# Changing a minibinder against an acetyl/propionyl-CoA carboxylase subunit

The target is the alpha subunit of acetyl/propionyl-CoA carboxylase from Eubacteriales.

Target sequence: MKRYNITVNGTAYDVTVEETDGSAAPVAAPAAAPAPKKAAAPAAPAGTQGGVKINAPMPGTIVDVKLAVGAKVTNGTVIAVLEAMKMENDVVASCDGTIASINVTKGQSVETGTLIATINA

Starting binder: SFSYDEMKDIMASVIKQVLKQAKDEKELKTLALIALKLLKKELKKQGFSPKDIKDLLEEFVQVLVYRFNLKNKTKLKPDEINVDDVDDQ

Structure prediction before any mutation:
Amino acid sequence: MKRYNITVNGTAYDVTVEETDGSAAPVAAPAAAPAPKKAAAPAAPAGTQGGVKINAPMPGTIVDVKLAVGAKVTNGTVIAVLEAMKMENDVVASCDGTIASINVTKGQSVETGTLIATINA
Amino acid sequence: SFSYDEMKDIMASVIKQVLKQAKDEKELKTLALIALKLLKKELKKQGFSPKDIKDLLEEFVQVLVYRFNLKNKTKLKPDEINVDDVDDQ
């Protein structure tokens, strides 16, 4: 038996959960979202587009771009910082390599899937 | 009633609390669903439209899952936490 405490708007909730109370029905078939058919018309990125794309994980605003084209990265290196839900969220490289393009600027609003950078692994 | 911005402050606080308490993906899913139920109740109380409630809860899940994955080196997907399955208890 596990107990959790969550405060929402100054109201504390004390929640007790049993292991078998995971209560999410087995998700048999996810609703098929249509595959994104088409990125927008081709936009010219800064630099030459690399093979590995780093996309925005959520909608938000770019508050900082920490690396430039030609920077070496490893898996987990912070490339940019995205503000969402009033929190700063690091956008990190998904692989080792070299930044091939930077596709966003500080202050830019982005959506989930907006191309932030590309990496040549 | 709270503004959109003030609700995001509350939701950010809840994200931090969930991330502090969840040690693995199972706990994250459990705590996230509980948090979504509580936040949906509060958003309805504050008079947000069903569309705004859906948008806010989806953003909550996206931020929560992303930050959990970074912290714990996991690959949990946001759609494993279904906002539409949250009821009004």
């Amino acid at each position: 038996m596990k107990r959790y405490n969550i405060t929402v708007n100054g109201t504390a909730y004390d929640v007790t959960v049993e292991e078998t109370d995971g209560s999410a029905a087995p998700v048999a078939a996810p609703a098929a979202a249509p595959a994104p058919k088409k990125a927008a018309a081709p936009a010219a990125p800064a630099g030459t587009q690399g093979g590995v794309k780093i996309n925005a994980p959520m909608p938000g605003t770019i508050v900082d771009v920490k690396l430039a084209v030609g920077a070496k990265v490893t898996n987990g290196t912070v490339i940019a910082v995205l503000e969402a839900m009033k929190m700063e969220n690091d956008v990190v490289a998904s692989c080792d390599g070299t930044i091939a393009s930077i596709n966003v600027t500080k202050g830019q609003s982005v959506e989930t899937g907006t191309l932030i950078a590309t990496i040549n692994a | 009633s709270f503004s959109y911005d003030e609700m995001k402050d509350i939701m950010a606080s809840v994200i931090k609390q969930v991330l502090k308490q969840a040690k693995d993906e199972k706990e994250l899913k459990t705590l996230a669903l509980i948090a979504l139920k509580l936040l949906k109740k509060e958003l309805k109380k504050q008079g947000f439209s069903p569309k705004d409630i859906k948008d806010l809860l989806e953003e909550f899940v996206q931020v929560l899952v992303y930050r959990f994955n970074l912290k714990n080196k996991t690959k949990l997907k946001p759609d494993e936490i279904n906002v539409d399955d949250v009821d009004d208890q």

All structures and binding effects described here are predicted by computer, not measured in a laboratory.

1. The starting binder is the first reference. Its Q17 lies against target T7 and hydrogen-bonds to that residue's backbone, while its L31 rests on target Y4. For predicted binding, is the Q17A, L31E variant an upgrade or a downgrade? Neither; it is a sideways move, and the reference stands. Both positions lose steady contact and the binder shifts, bringing its Q62 against target M58. The rest of the interface seems able to compensate.

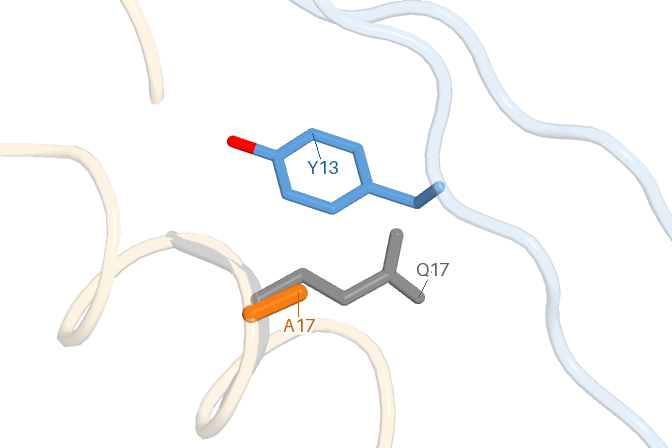
Binder change Q17A with target Y13, the old binder laid onto the new pose; close-ups show old side chains in gray, new ones in orange and target residues in blue. These views use one predicted model apiece and draw its polar contacts as dashes; the text follows the consensus of the predictions, so the two can differ.

2. Binder D9 forms a salt bridge with target K86, and Q21 touches target Y4 and hydrogen-bonds to the N5 backbone. Binder Q62 grazes target M58, P59 and T112, while D79 has no steady partner. Is predicted binding preserved with D9Y, Q21M, Q62M and D79E? Preserved and improved, so this becomes the reference. Y9 lies against target K86, M21 against Y4 and I6, and M62 against M58 and P59; E79 only skims A33. Added nonpolar contact plausibly outweighs the lost polar bonds, though no single change can be credited.

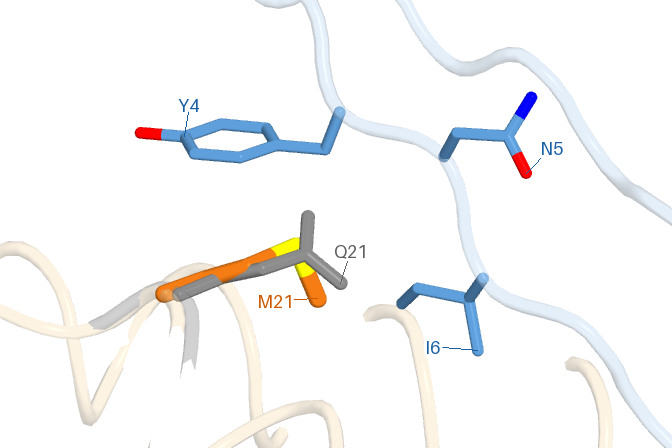
Binder change Q21M with target Y4, N5 and I6.

3. Binder A12 touches target M87, F60 brushes M85, and M62 covers M58 and P59. Binder Y66 spans target P57, M58, N89 and D90, hydrogen-bonding to the D90 backbone. How does binding fare in the model with A12L, F60Y, M62Y and Y66F? It is impaired, and the changes are dropped. Y62 adds target T112, but F66 lacks the hydroxyl and loses D90. Binder I15 and K16 also leave target M87, perhaps displaced by the bulkier L12, and binder L70 leaves target V92. Any of these losses could contribute.

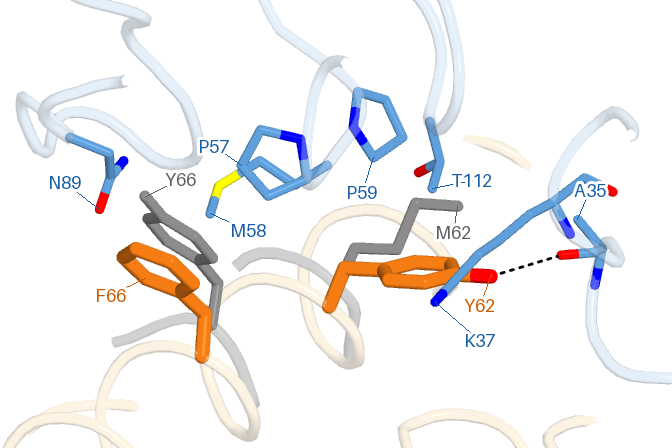
Binder changes Y66F and M62Y with target A35, K37, P57, M58, P59, N89 and T112.

4. Binder E27 makes a salt bridge with target K2 and both touches and hydrogen-bonds to Y4. Binder Y66 sits on target P57, M58 and N89 and bonds to the D90 backbone. Are E27N and Y66H expected to hurt binding? No, they are essentially neutral, and the reference stays. N27 gives up the salt bridge but still bonds to target Y4, while H66 keeps P57, M58 and the D90 bond. Retaining these hydrogen bonds may be enough.

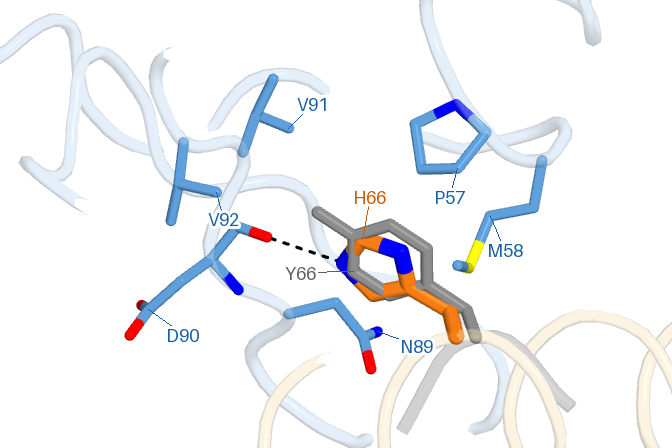
Binder change Y66H with target P57, M58, N89, D90, V91 and V92.

5. Binder I10 rests on target N9, and L39 just reaches target V8. Would I regret ordering I10A with L39K, going by predicted binding? Not really; it is about unchanged, as the reference remains. Neither new residue holds a steady contact, and binder M21 loses target I6 while E27 loses Y4. These contacts appear dispensable here.

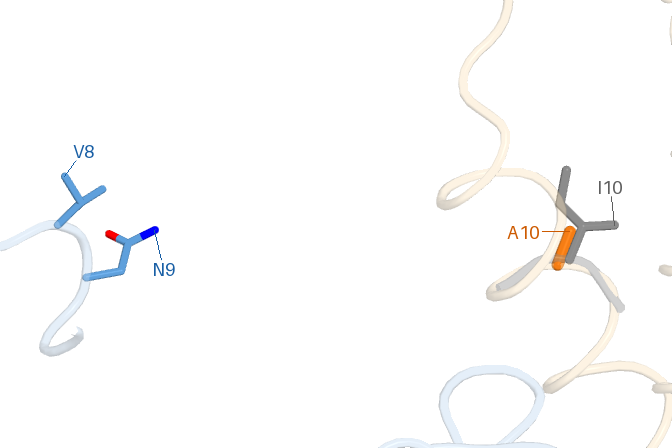
Binder change I10A with target V8 and N9.

6. Binder I15 lies against target M85 and M87. Binder R67 also touches M87 and hydrogen-bonds to target N89 and the E88 backbone. Do I15V and R67Y improve predicted binding? No, they make it far worse and are discarded. The model finds no reliable placement for the binder, so new contacts cannot be read. Valine shortens a nonpolar contact and tyrosine is unlikely to reproduce arginine's bonding; either could undermine the hold around target M87.

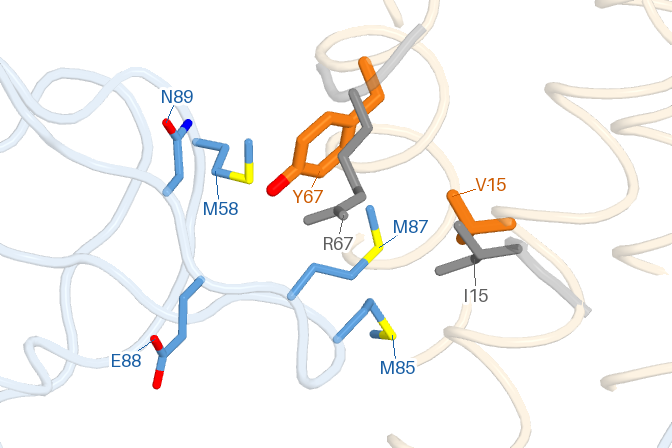
Binder changes R67Y and I15V with target M58, M85, M87, E88 and N89.

7. Binder L31 touches target Y4, A35 grazes I6, and E59 touches M85 and bonds to its backbone. Binder V63 nestles against target M58, A84 and M85. Is the L31V, A35V, E59R, V63G variant a predicted upgrade or downgrade? A large downgrade, so the reference holds. No trustworthy arrangement emerges. Glycine is one suspect, since it removes the side chain at 63 and tends to destabilize helices, but the other changes could share the blame.

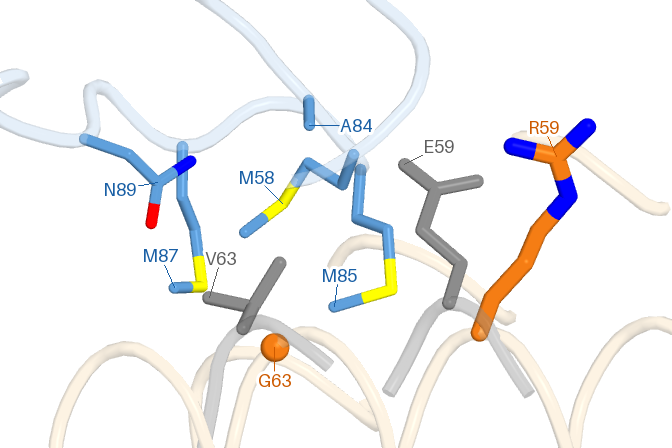
Binder changes V63G and E59R with target M58, A84, M85, M87 and N89.

8. Binder K8 lies along target M85 and K86, and L39 is marginally in touch with target V8. Is computed binding preserved with K8A and L39K? Yes, essentially, and the reference is retained. A8 keeps only target K86, and K39 has no steady partner. The binder shifts, with its F2 and I10 leaving target N9 and its M11 leaving target M85. This part of the first helix seems to tolerate loosening.

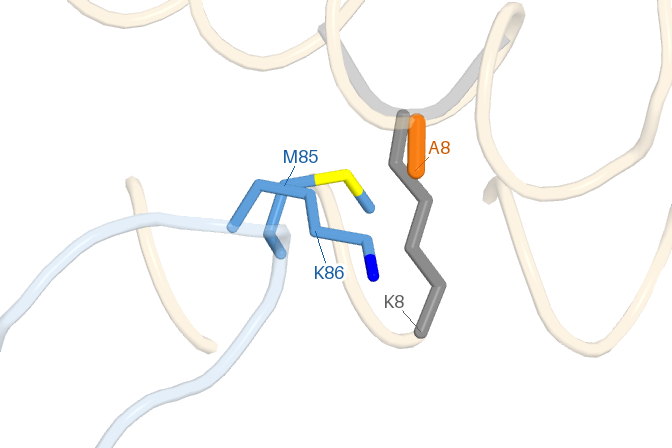
Binder change K8A with target M85 and K86.

9. Binder D5 forms a salt bridge with target K86, K8 touches M85 and K86, and Q17 bonds to the T7 backbone. Binder V63 fits against target M58, A84 and M85. What is the predicted binding outcome of D5Y, K8Y, Q17T and V63M? Severely impaired binding, and the variant is set aside. Its position on the target is too uncertain to interpret. Methionine may crowd the site that valine fits, although the new tyrosines or the threonine could also be responsible.

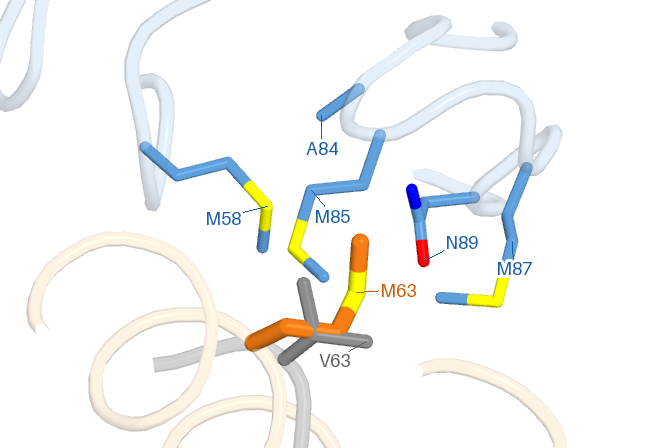
Binder change V63M with target M58, A84, M85, M87 and N89.

10. Binder L38 reaches target I6, V8 and Y13, while L39 skims V8. Before I order L38V with L39A, does the model say binding suffers? No, it is essentially neutral, leaving the reference in place. The binder shifts, V38 meets target V27 instead, and A39 has no steady contact. The new partner may offset the lost strand contacts, though it lies in a probably flexible stretch rich in alanine and proline.

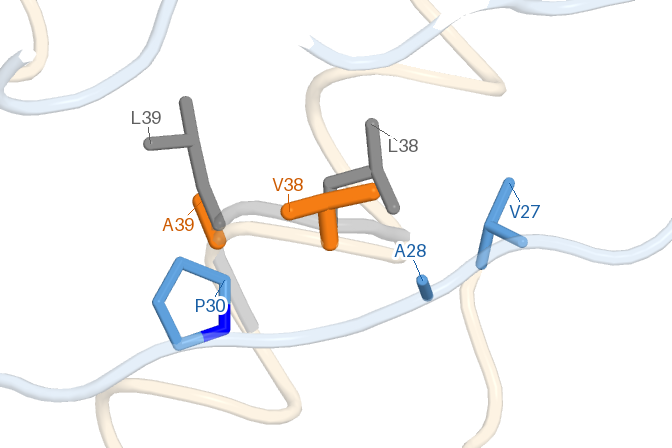
Binder changes L38V and L39A with target V27, A28 and P30, the old binder laid onto the new pose.

11. Binder K45 has no steady target contact, while E59 touches target M85 and hydrogen-bonds to its backbone. Are K45R and E59L changes I would regret, as far as predicted binding goes? No, they improve it and give the new reference. R45 just brushes target N9, and L59 stays against M85 without the hydrogen bond. Leucine is a natural neighbor for methionine, but this pair does not reveal which change helps.

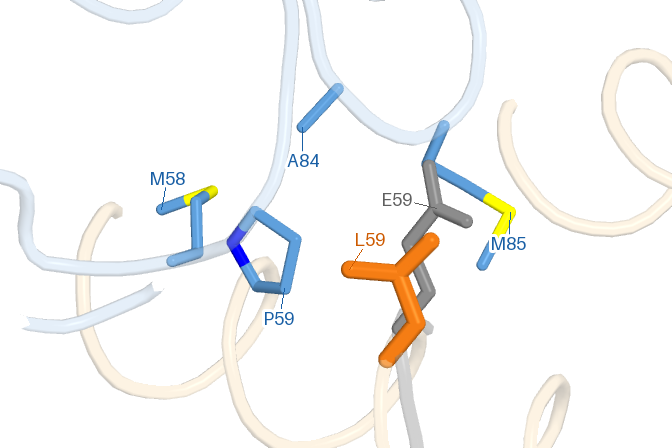
Binder change E59L with target M58, P59, A84 and M85.

12. Binder F60 grazes target M85, and binder D85, in a loop, grazes target V27. Do F60V and D85K improve modelled binding? No, they make it worse and are not kept. V60 still skims target M85, and K85 has no steady partner. The contacts do not explain the decline; the large ring may have supported the binder's own fold.

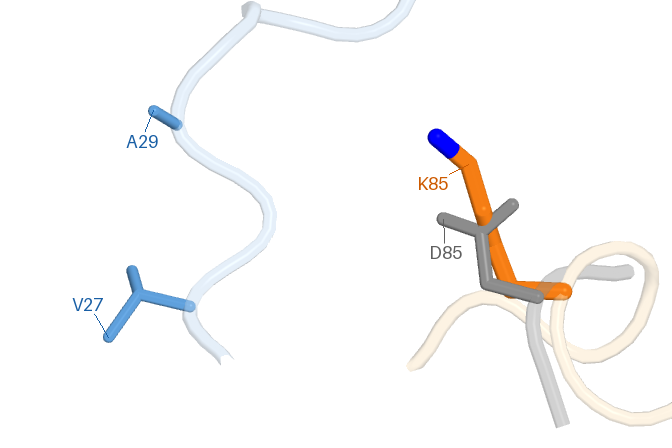
Binder change D85K with target V27 and A29.

13. Binder L31 rests on target Y4, and binder D85 lightly touches target V27. Is L31I with D85K an upgrade or a downgrade in predicted binding? Neither, so the reference continues. I31 keeps target Y4, as suits a similar nonpolar side chain, and K85 makes no steady contact. Since D85K is tolerated here, F60V is the likelier cause of the previous decline.

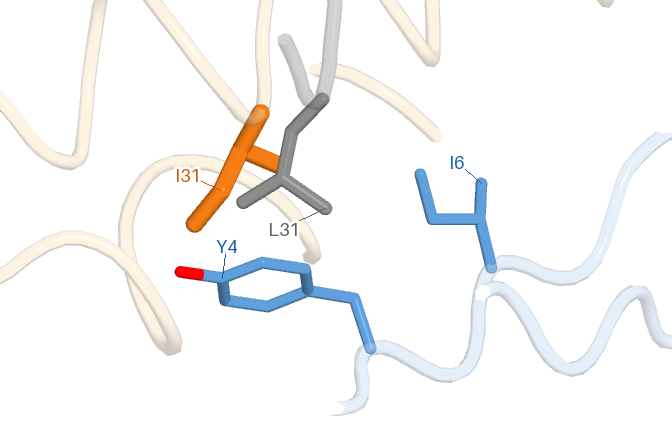
Binder change L31I with target Y4 and I6.

14. Binder Y9 lies against target K86 and L59 against target M85, while binder L43 and E79 have no steady partners. Is predicted binding preserved with Y9D, L43M, L59E and E79D? No, it is reduced, and the reference stands. D9 restores the salt bridge and E59 the backbone hydrogen bond, while M43 and D79 remain out of steady contact. Exposed polar bonds compete with water and may repay less than nonpolar packing, but the cause is not isolated.

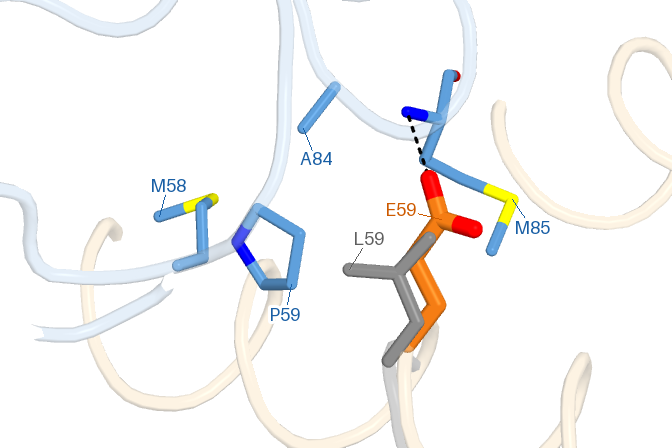
Binder change L59E with target M58, P59, A84 and M85.

15. Binder L31 touches target Y4, while R67 lies on target M87 and bonds to N89 and the E88 backbone. What happens to predicted binding with L31I and R67N? It is impaired, and neither change is adopted. I31 keeps target Y4, but the short N67 retains only the N89 bond. Because L31I was tolerated in variant 13, the loss of arginine's reach to target M87 and E88 is the probable cause.

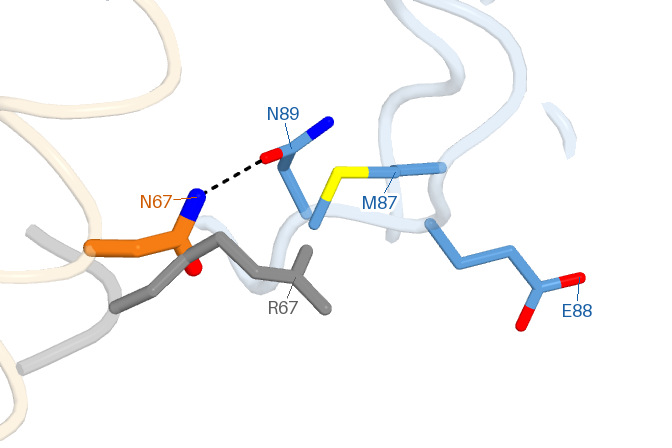
Binder change R67N with target M87, E88 and N89.

16. Binder L59 sits against target M85, and K77, in a loop, has no steady partner. Would L59E with K77P hurt binding in the model? No, it is essentially neutral, and the reference keeps L59 and K77. E59 touches target M85 and regains the backbone bond, while P77 makes no steady contact. Glutamate and leucine therefore both seem workable, which cautions against crediting position 59 alone in variants 11 and 14.

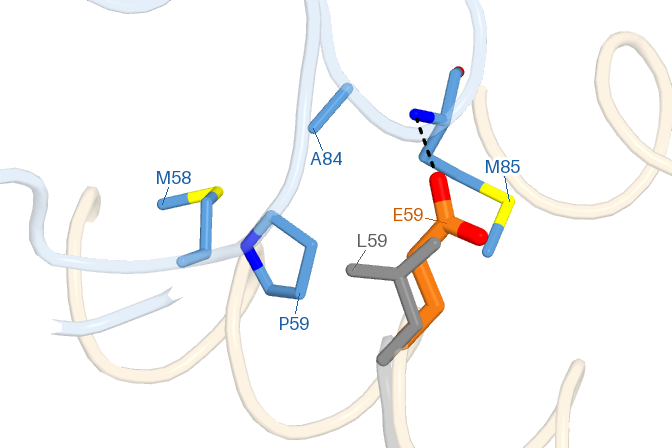
Binder change L59E with target M58, P59, A84 and M85.

17. Binder I10 touches target N9, I34 touches V15, F60 brushes M85, and Y66 lies on P57 and M58 and bonds to the D90 backbone. Would I regret ordering I10H, I34Y, F60D and Y66H? Probably; predicted binding gets worse, so they go no further. H66 keeps those contacts, but H10 and Y34 have no steady partners, and the shifted binder's Q17 loses target T7. Y66H was tolerated in variant 4, so the loosened strand contacts or a charge replacing the F60 ring are likelier causes.

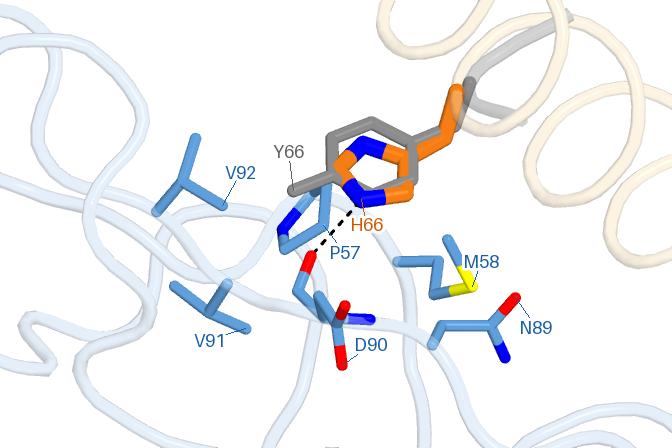
Binder change Y66H with target P57, M58, N89, D90, V91 and V92.

18. Binder L57 has no steady target contact, and binder D85 only skims target V27. Do L57M and D85K improve predicted binding? Yes, and this variant becomes the reference. Neither M57 nor K85 steadily touches the target, so contacts do not explain the gain. D85K brought no gain in its earlier pairings, hinting at an indirect effect of L57M or of the combination.

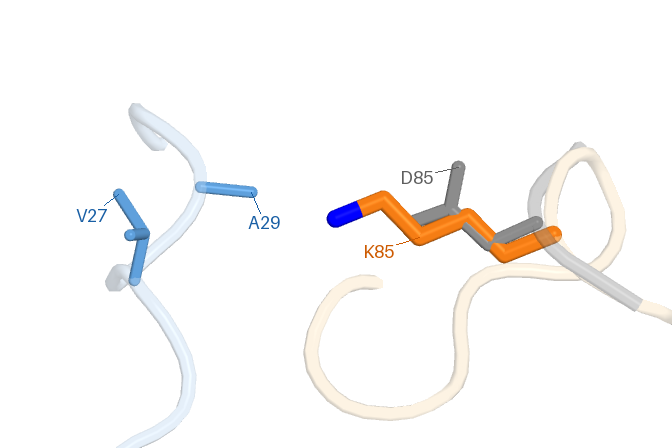
Binder change D85K with target V27 and A29.

The best design overall is variant 18, which carries D9Y, Q21M, K45R, L57M, E59L, Q62M, D79E and D85K. It is predicted to bind far better than the starting binder, with a confidently modelled interface.

Final binder: SFSYDEMKYIMASVIKQVLKMAKDEKELKTLALIALKLLKKELKRQGFSPKDIKDLMELFVMVLVYRFNLKNKTKLKPEEINVDKVDDQ

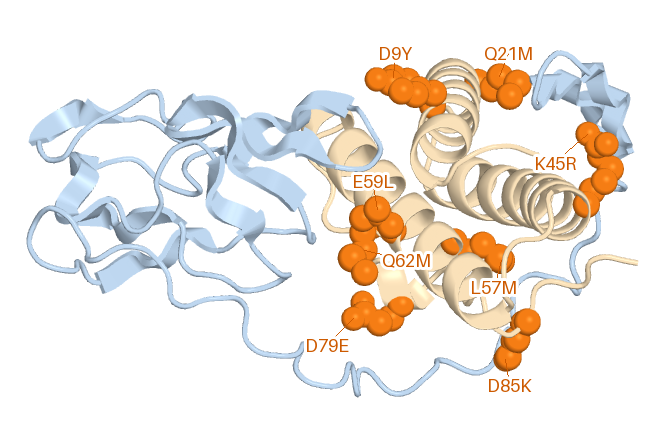
The whole final complex, with the target in pale blue, the binder in pale orange and side chains that differ from the start as orange spheres.

So what does this target want from a binder? The predictions favor nonpolar cover for target M58, M85 and M87, supplied by binder I15, M62 and V63, with leucine or glutamate at 59. They favor a long hydrogen-bond donor at binder 67, where arginine reaches target E88 and N89. At binder 66 they favor a ring able to bond to the target D90 backbone, such as tyrosine or histidine.

Along the target strands bearing Y4, I6, V8 and V15, the best design uses nonpolar M21, L31, I34 and L38, although this side tolerates more change. The salt bridges from binder 9 and 27 to target K86 and K2 appear optional.

The predictions argue most clearly against shortening binder R67. They also discourage replacing binder V63 or F60, or removing the hydrogen-bond donor at 66, though each of those changes is seen only alongside others.